# Reshaping a nanobody against a Chondromyces STAS/SEC14 domain-containing protein

The surface this nanobody covers brings together a helix, a strand and nearby loops, and mixes charged side chains with hydrophobic ones. It belongs to a STAS/SEC14 domain-containing protein from Chondromyces.

Target sequence: MFLIKVDRIRALVLCTLWGRIELDEMRRFDTEFGDALTCLQGRNIRINADFRGLKPVAPQIAEILRRRQEHALDCGATKIAEVADSEVLSLQLTRIARESGADRITRRFPTDLAARVWLLDDQA

Starting nanobody: QVQLQESGGGLVQAGGSLRLSCAASGSISSLDGMGWYRQAPGKQREFVAISLGGYTNYAGSVKGRFTISRDNAKNTVYLQMNSLEPEDTAVYYCNVDQWIDNYWGQGTQVTVSA

The predicted pose of the binder on its target:
């Protein structure tokens, strides 16, 4: 399952993925997330991805995440916060972020508050 | 459901000061974000300051000149703006950030004359 919310005023993309996500649902996520990035292209894009309750993903789904992380970088994303509660999924996400190059702007948090504080911190 | 009431804007000469207030009604937690954004004509709305979970942060352009403060008993956030410059001229918007849900005030005009 997934949910995407775009905050056009602050250039934030908030997405939540949970459960056992299948390829057909992930293709719908892929389209919607890609549209959100394109809509915000050139802005200081910050992304919150809440993965709490998401089961480990199949390689085809991991490839969609990798590609969209590359797309986010190309559109000008500066911060990606990942909220995760699974060690196995966290290892997958770390590998995906390294493969996309998004690891340099990605941080993982156990709670949504910690992620929100980091994402909204405009201080370098 | 959150409703916001801003006050304190106006016209001031460069080097002057203003204090903005924003009273929030409805269900607000001390863990919710309360902050200020601003928008000059023809520009995108930009971050100014936030108070979130006891944490505070400022845009680099206002750090040292502006101070955000919060009274949780009154659900009110304040922005003390000192050493104002003409480039601070904008409509200032109060924001309440309840994570997925996000509320904005109507805005208050701040004009800084040279």

The target's helix presents D112, L113, R116, V117 and L120, followed by D121 and D122 in a loop. Its strand carries K5 and D7, and further loops supply I9, R10 and R43. Numbering is sequential along each chain, with no antibody scheme applied.

All structures and binding effects here are computed, and none has been measured. Each variant is built on the template, the best design so far, and compared with it.

## Q98E + N102W

In the binder's CDR3, Q98 grazes target R116 and N102 hydrogen-bonds to target D7. The Q98E + N102W variant is likely to bind far less avidly than the template.

No reliable bound structure emerges. Tryptophan may be too bulky for the polar site by D7, but its effect cannot be separated from that of the added charge.

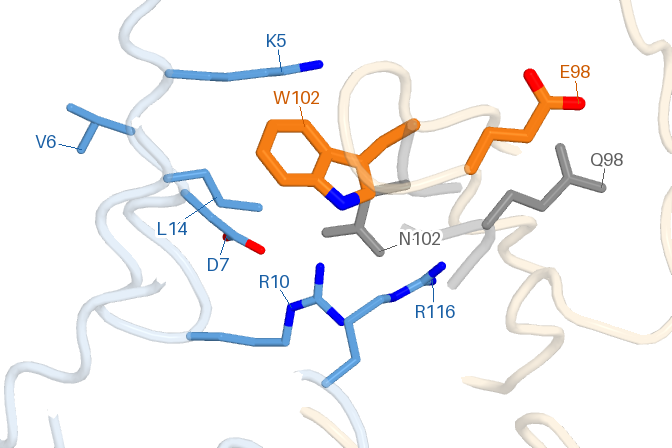
N102W and Q98E near target D7, R10 and R116, with old side chains in gray, new ones in orange and target residues in blue. In every panel, a dashed line is a polar contact in that particular model; only those that persist from model to model count as bonds in the text.

## N57L + N102Q

N57 in CDR2 rests against target D121 and hydrogen-bonds to it, while N102 bonds to target D7. With N57L + N102Q, the nanobody is predicted to bind much more tightly, and this becomes the template.

L57 lies against target V117, L120 and D121, and Q102 contacts and hydrogen-bonds to target R10. Binder Y37 also gains a hydrogen bond to R10, while binder F47 leaves target D122. Covering hydrophobic helix surface and lengthening the polar side chain could each help.

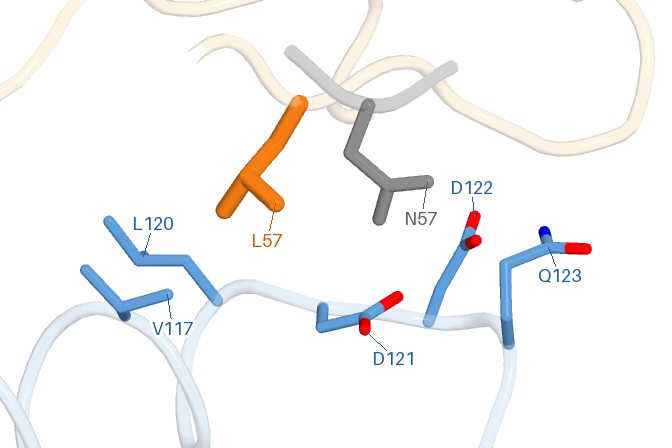
N57L beside target V117, L120 and D121.

## G33I + I100S

G33 in CDR1 only brushes target R116, and I100 in CDR3 now makes marginal contact with target K5 and L14. If G33I + I100S is tested, it is expected to come out far behind the template.

The complex cannot be modeled with confidence. Added bulk at 33 or lost hydrophobic surface at 100 could be responsible.

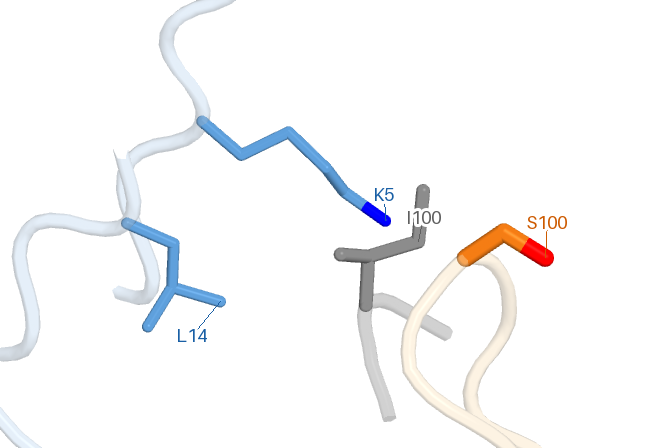
I100S near target K5 and L14.

## N95Q

N95, at the base of CDR3, lightly touches target R10. The predicted change for N95Q is a decrease in binding.

Q95 engages R10 no better. Although some packing is gained elsewhere, binder Y37 and Q44 lose their hydrogen bonds to target R10 and R43, respectively. The longer side chain may nudge the framework out of position.

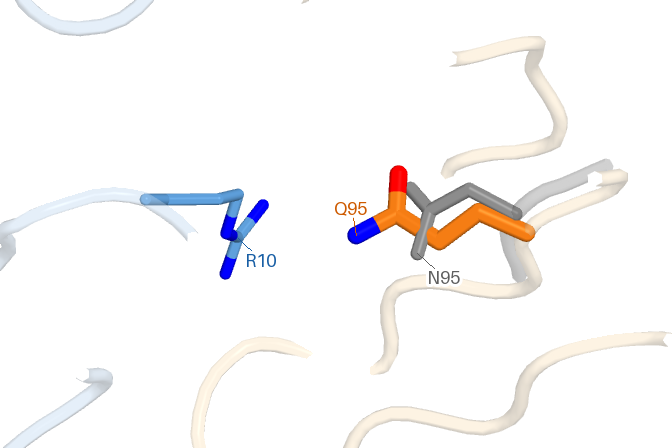
N95Q next to target R10.

## L52E + L57A + D101R

Binder L52 sits against target L113 and R116, binder L57 covers target V117, L120 and D121, and binder D101 forms a salt bridge with target K5. This variant is expected to bind much less avidly than the template.

It has no dependable placement on the target. Each substitution is a suspect: glutamate puts charge beside a leucine, alanine removes packing surface, and arginine faces a like-charged lysine.

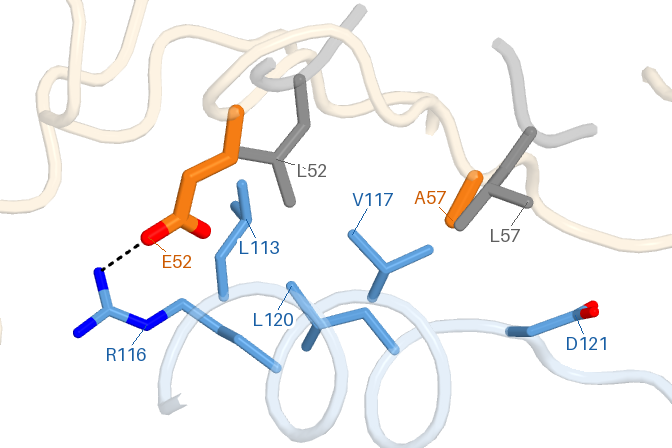
L52E and L57A by target L113, R116, V117 and L120.

## G33I + W99I + I100S

Binder W99 leans on target N48 and R116. G33 skims target R116, and I100 skims target K5 and L14. With these substitutions together, modeled binding is tighter, and all three enter the template.

I33 contacts target L113 and R116. I99 settles against target D112, L113 and R116, with a backbone hydrogen bond to R116, and S100 makes a backbone hydrogen bond to target K5. Binder Q102 adds a bond to target D7, while CDR2 gives up some helix contacts.

Since G33I + I100S fares badly on the same template, W99I makes the difference in this combination. Removing the large ring plausibly makes room for I33. A rejected substitution can therefore work with different neighbors.

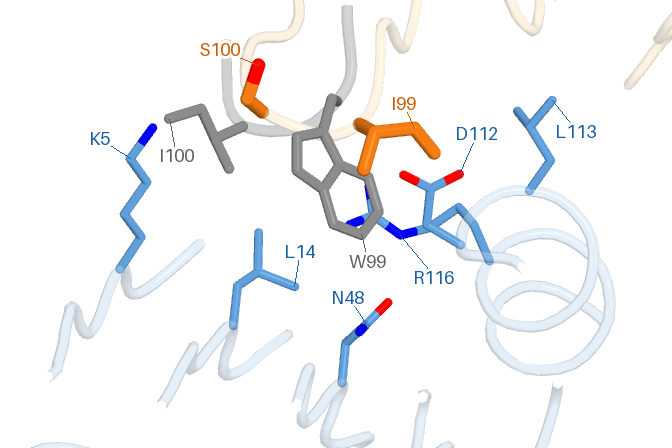
W99I and I100S with target K5, N48, D112, L113 and R116.

## I50V

I50 in CDR2 presses against target L120. In a test, I50V would be expected to fall well behind the template.

Valine is one carbon smaller and scarcely reaches L120, suggesting that this hydrophobic contact depends on side-chain reach.

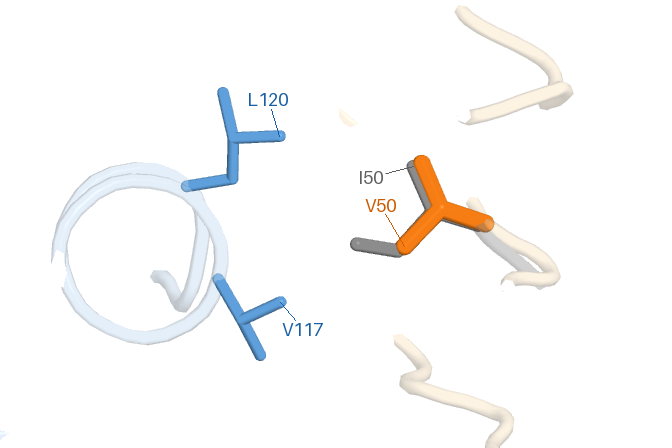
I50V near target V117 and L120.

## D101K

In the current template, binder D101 has only slight contact with target K5. The computed effect of D101K is a large drop in binding.

No convincing bound arrangement is found. Repulsion between the new lysine and K5 is a reasonable guess, because charges interact without close contact.

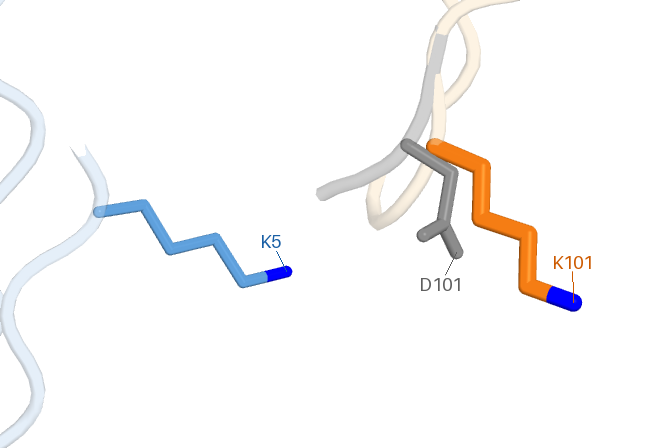
D101K near target K5, with the variant laid onto the template's pose.

## I50L

Binder I50 again starts out against target L120. The I50L variant is predicted to bind more avidly than the template and is carried forward.

L50 keeps the same partner, so the contacts alone do not explain the gain. Leucine matches isoleucine in size but branches farther from the backbone, which may fit L120 better.

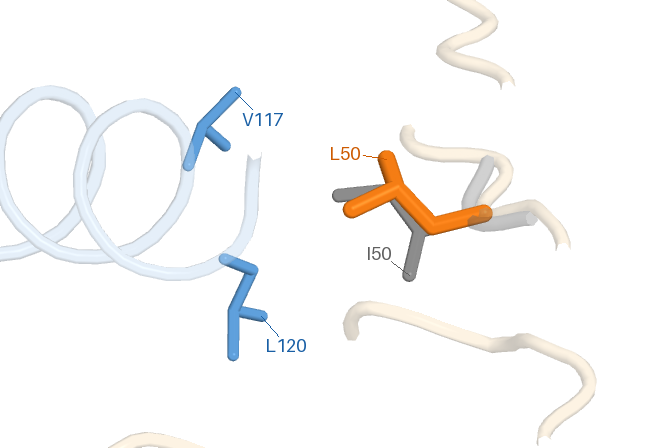
I50L near target V117 and L120.

## L52V

Binder L52 now only grazes target L113 and V117. For L52V, the prediction is tighter binding, and the variant becomes the template.

V52 makes a firmer contact with L113. A compact hydrophobic side chain may seat more easily against this part of the helix.

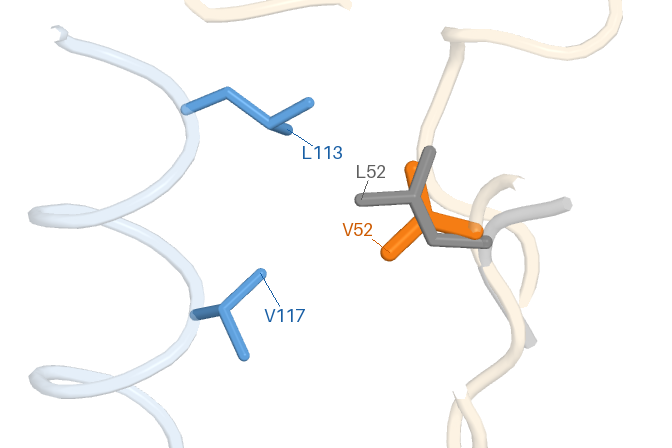
L52V beside target L113 and V117.

## A59V + D97E

A59 in CDR2 brushes target D122. D97 in CDR3 forms salt bridges with target R10 and R116 and lies against the latter. If tested, A59V + D97E is expected to trail the template by a wide margin.

V59 now rests on D122 and E97 keeps the salt bridges. However, binder I99 loses its packing with target D112 and L113 and its backbone bond to R116. The longer acid may displace CDR3, though this pair alone cannot assign the blame.

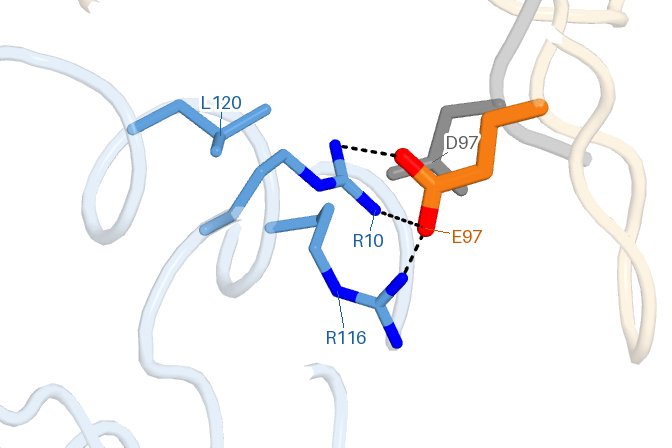
D97E among target R10, R116 and L120.

## Y58K

Y58 in CDR2 makes glancing contact with target D122. Predicted binding is essentially unchanged by Y58K, so the template stays.

K58 remains just as peripheral and forms no salt bridge with D122. An opposite charge nearby does not guarantee a useful pairing.

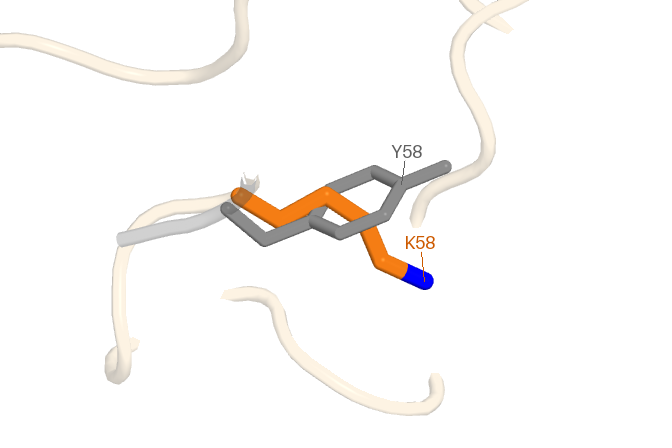
Y58K, with no target residue close enough to be drawn.

## D97N

Binder D97 pairs its negative charge with target R10 and R116. The D97N variant is likely to bind far less avidly than the template.

Its position on the target becomes uncertain. Asparagine is nearly the same size as aspartate but neutral, so charge appears to be what matters between these arginines.

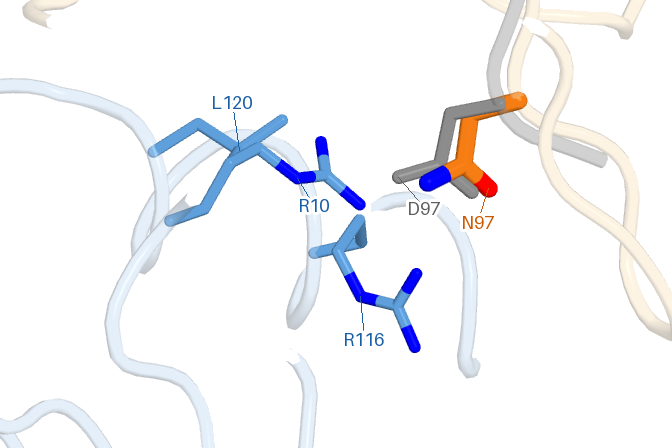
D97N near target R10, R116 and L120, with the variant laid onto the template's pose.

## Y58F

Binder Y58 sits at the fringe of target D122. With Y58F, the nanobody is modeled to bind much like the template, which is retained.

F58 still hardly meets D122. Together with Y58K, this suggests that neither the hydroxyl nor the ring contributes much.

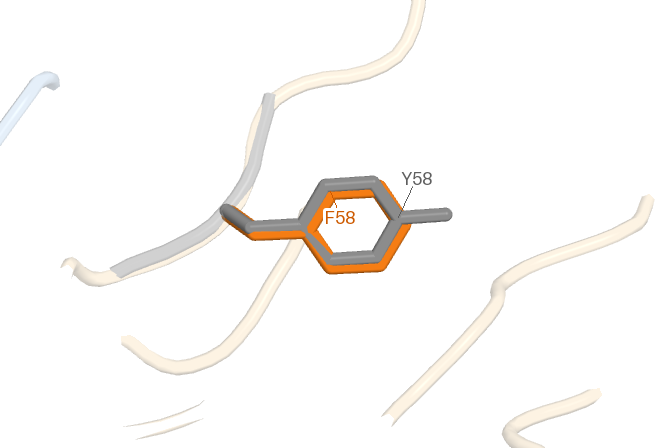
Y58F, with no target residue near enough to show.

## L31I + L57M + D97E

L31 in CDR1 skims target L113, L57 rests on target D121, and D97 bridges target R10 and R116. Put to a test, this combination is expected to finish far behind the template.

Without a trustworthy model of the complex, no particular contact or substitution explains the loss.

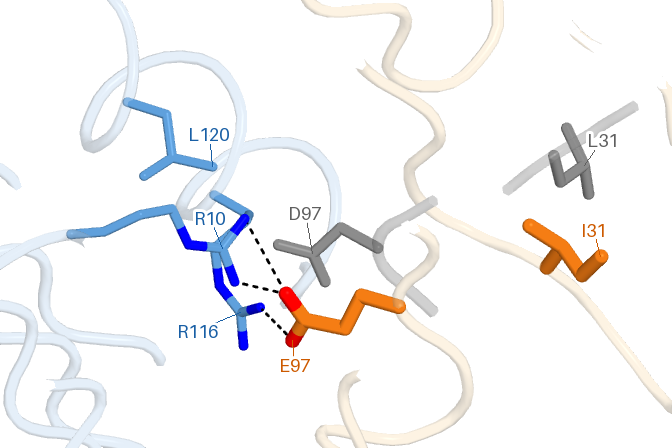
D97E and L31I, with target R10, R116 and L120.

## D97E

Binder D97, salt-bridged to target R10 and R116, is here the only residue changed. The predicted effect of D97E is a decrease in binding.

The salt bridges survive, but binder I99 again loses its packing with target D112 and L113 and its backbone bond to R116. An extra methylene thus seems enough to disturb the loop. Both combinations containing D97E fare worse still, implying that their other substitutions add a cost.

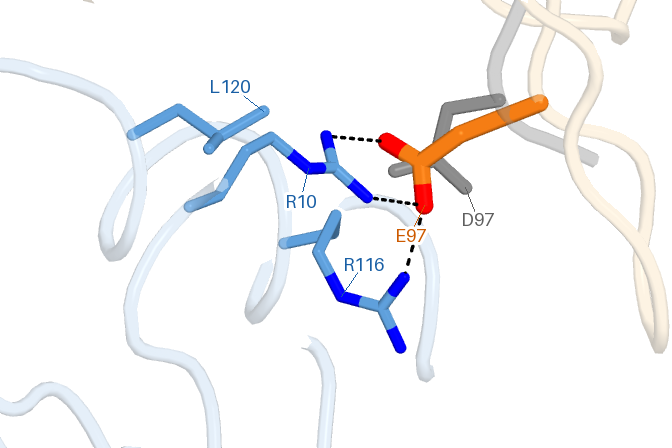
D97E beside target R10, R116 and L120.

## V52F

Binder V52 lies against target L113. The V52F variant is predicted to bind less avidly than the template.

F52 reaches target V117 as well as L113, so lost contact is not the explanation. As with leucine here, a larger side chain may fit less comfortably than valine.

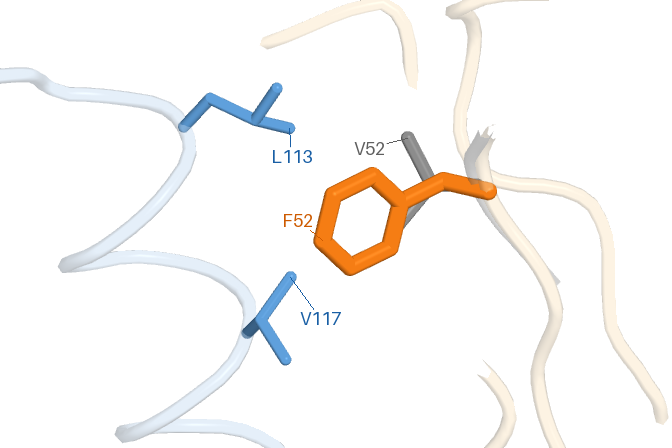
V52F beside target L113 and V117.

## What this target wants from a binder

The best design carries G33I + I50L + L52V + N57L + W99I + I100S + N102Q. Its interface is modeled with confidence, and it is predicted to bind far better than the starting nanobody.

Final nanobody: QVQLQESGGGLVQAGGSLRLSCAASGSISSLDIMGWYRQAPGKQREFVALSVGGYTLYAGSVKGRFTISRDNAKNTVYLQMNSLEPEDTAVYYCNVDQISDQYWGQGTQVTVSA

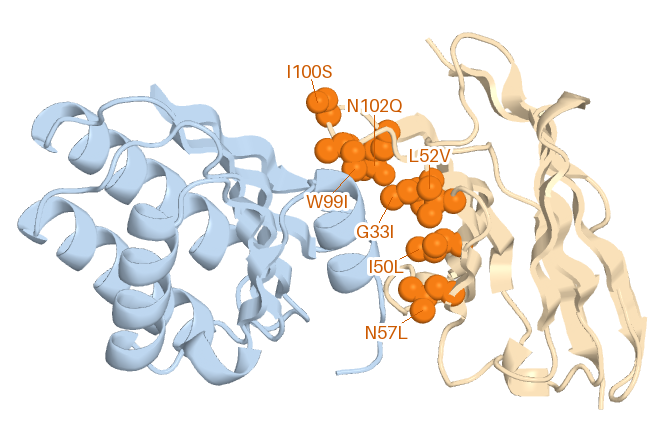
The final complex, with the target in pale blue, the binder in pale orange and side chains that differ from the start as orange spheres.

Along the target's helix, the predictions favor aliphatic side chains of well-matched size: leucine at binder position 50 against L120, valine at 52 against L113, and isoleucines at 33 and 99 against L113 and R116. They also favor binder L57 by target D121, S100 by target K5, and Q102 bonding to target D7 and R10. The residues at 33, 57, 99, 100 and 102 are supported only in combinations.

Between target R10 and R116, the predictions favor a short, negative side chain, aspartate, at binder position 97. The unchanged framework completes the modeled interface, with Y37, R45 and W104 around target I9 and R10, and Q44 at target R43.

Binder position 58 tolerates lysine or phenylalanine. The predictions argue against neutralizing or lengthening D97, placing a positive charge at 101, lengthening N95, shrinking position 50, enlarging position 52, or introducing G33I + I100S while W99 remains.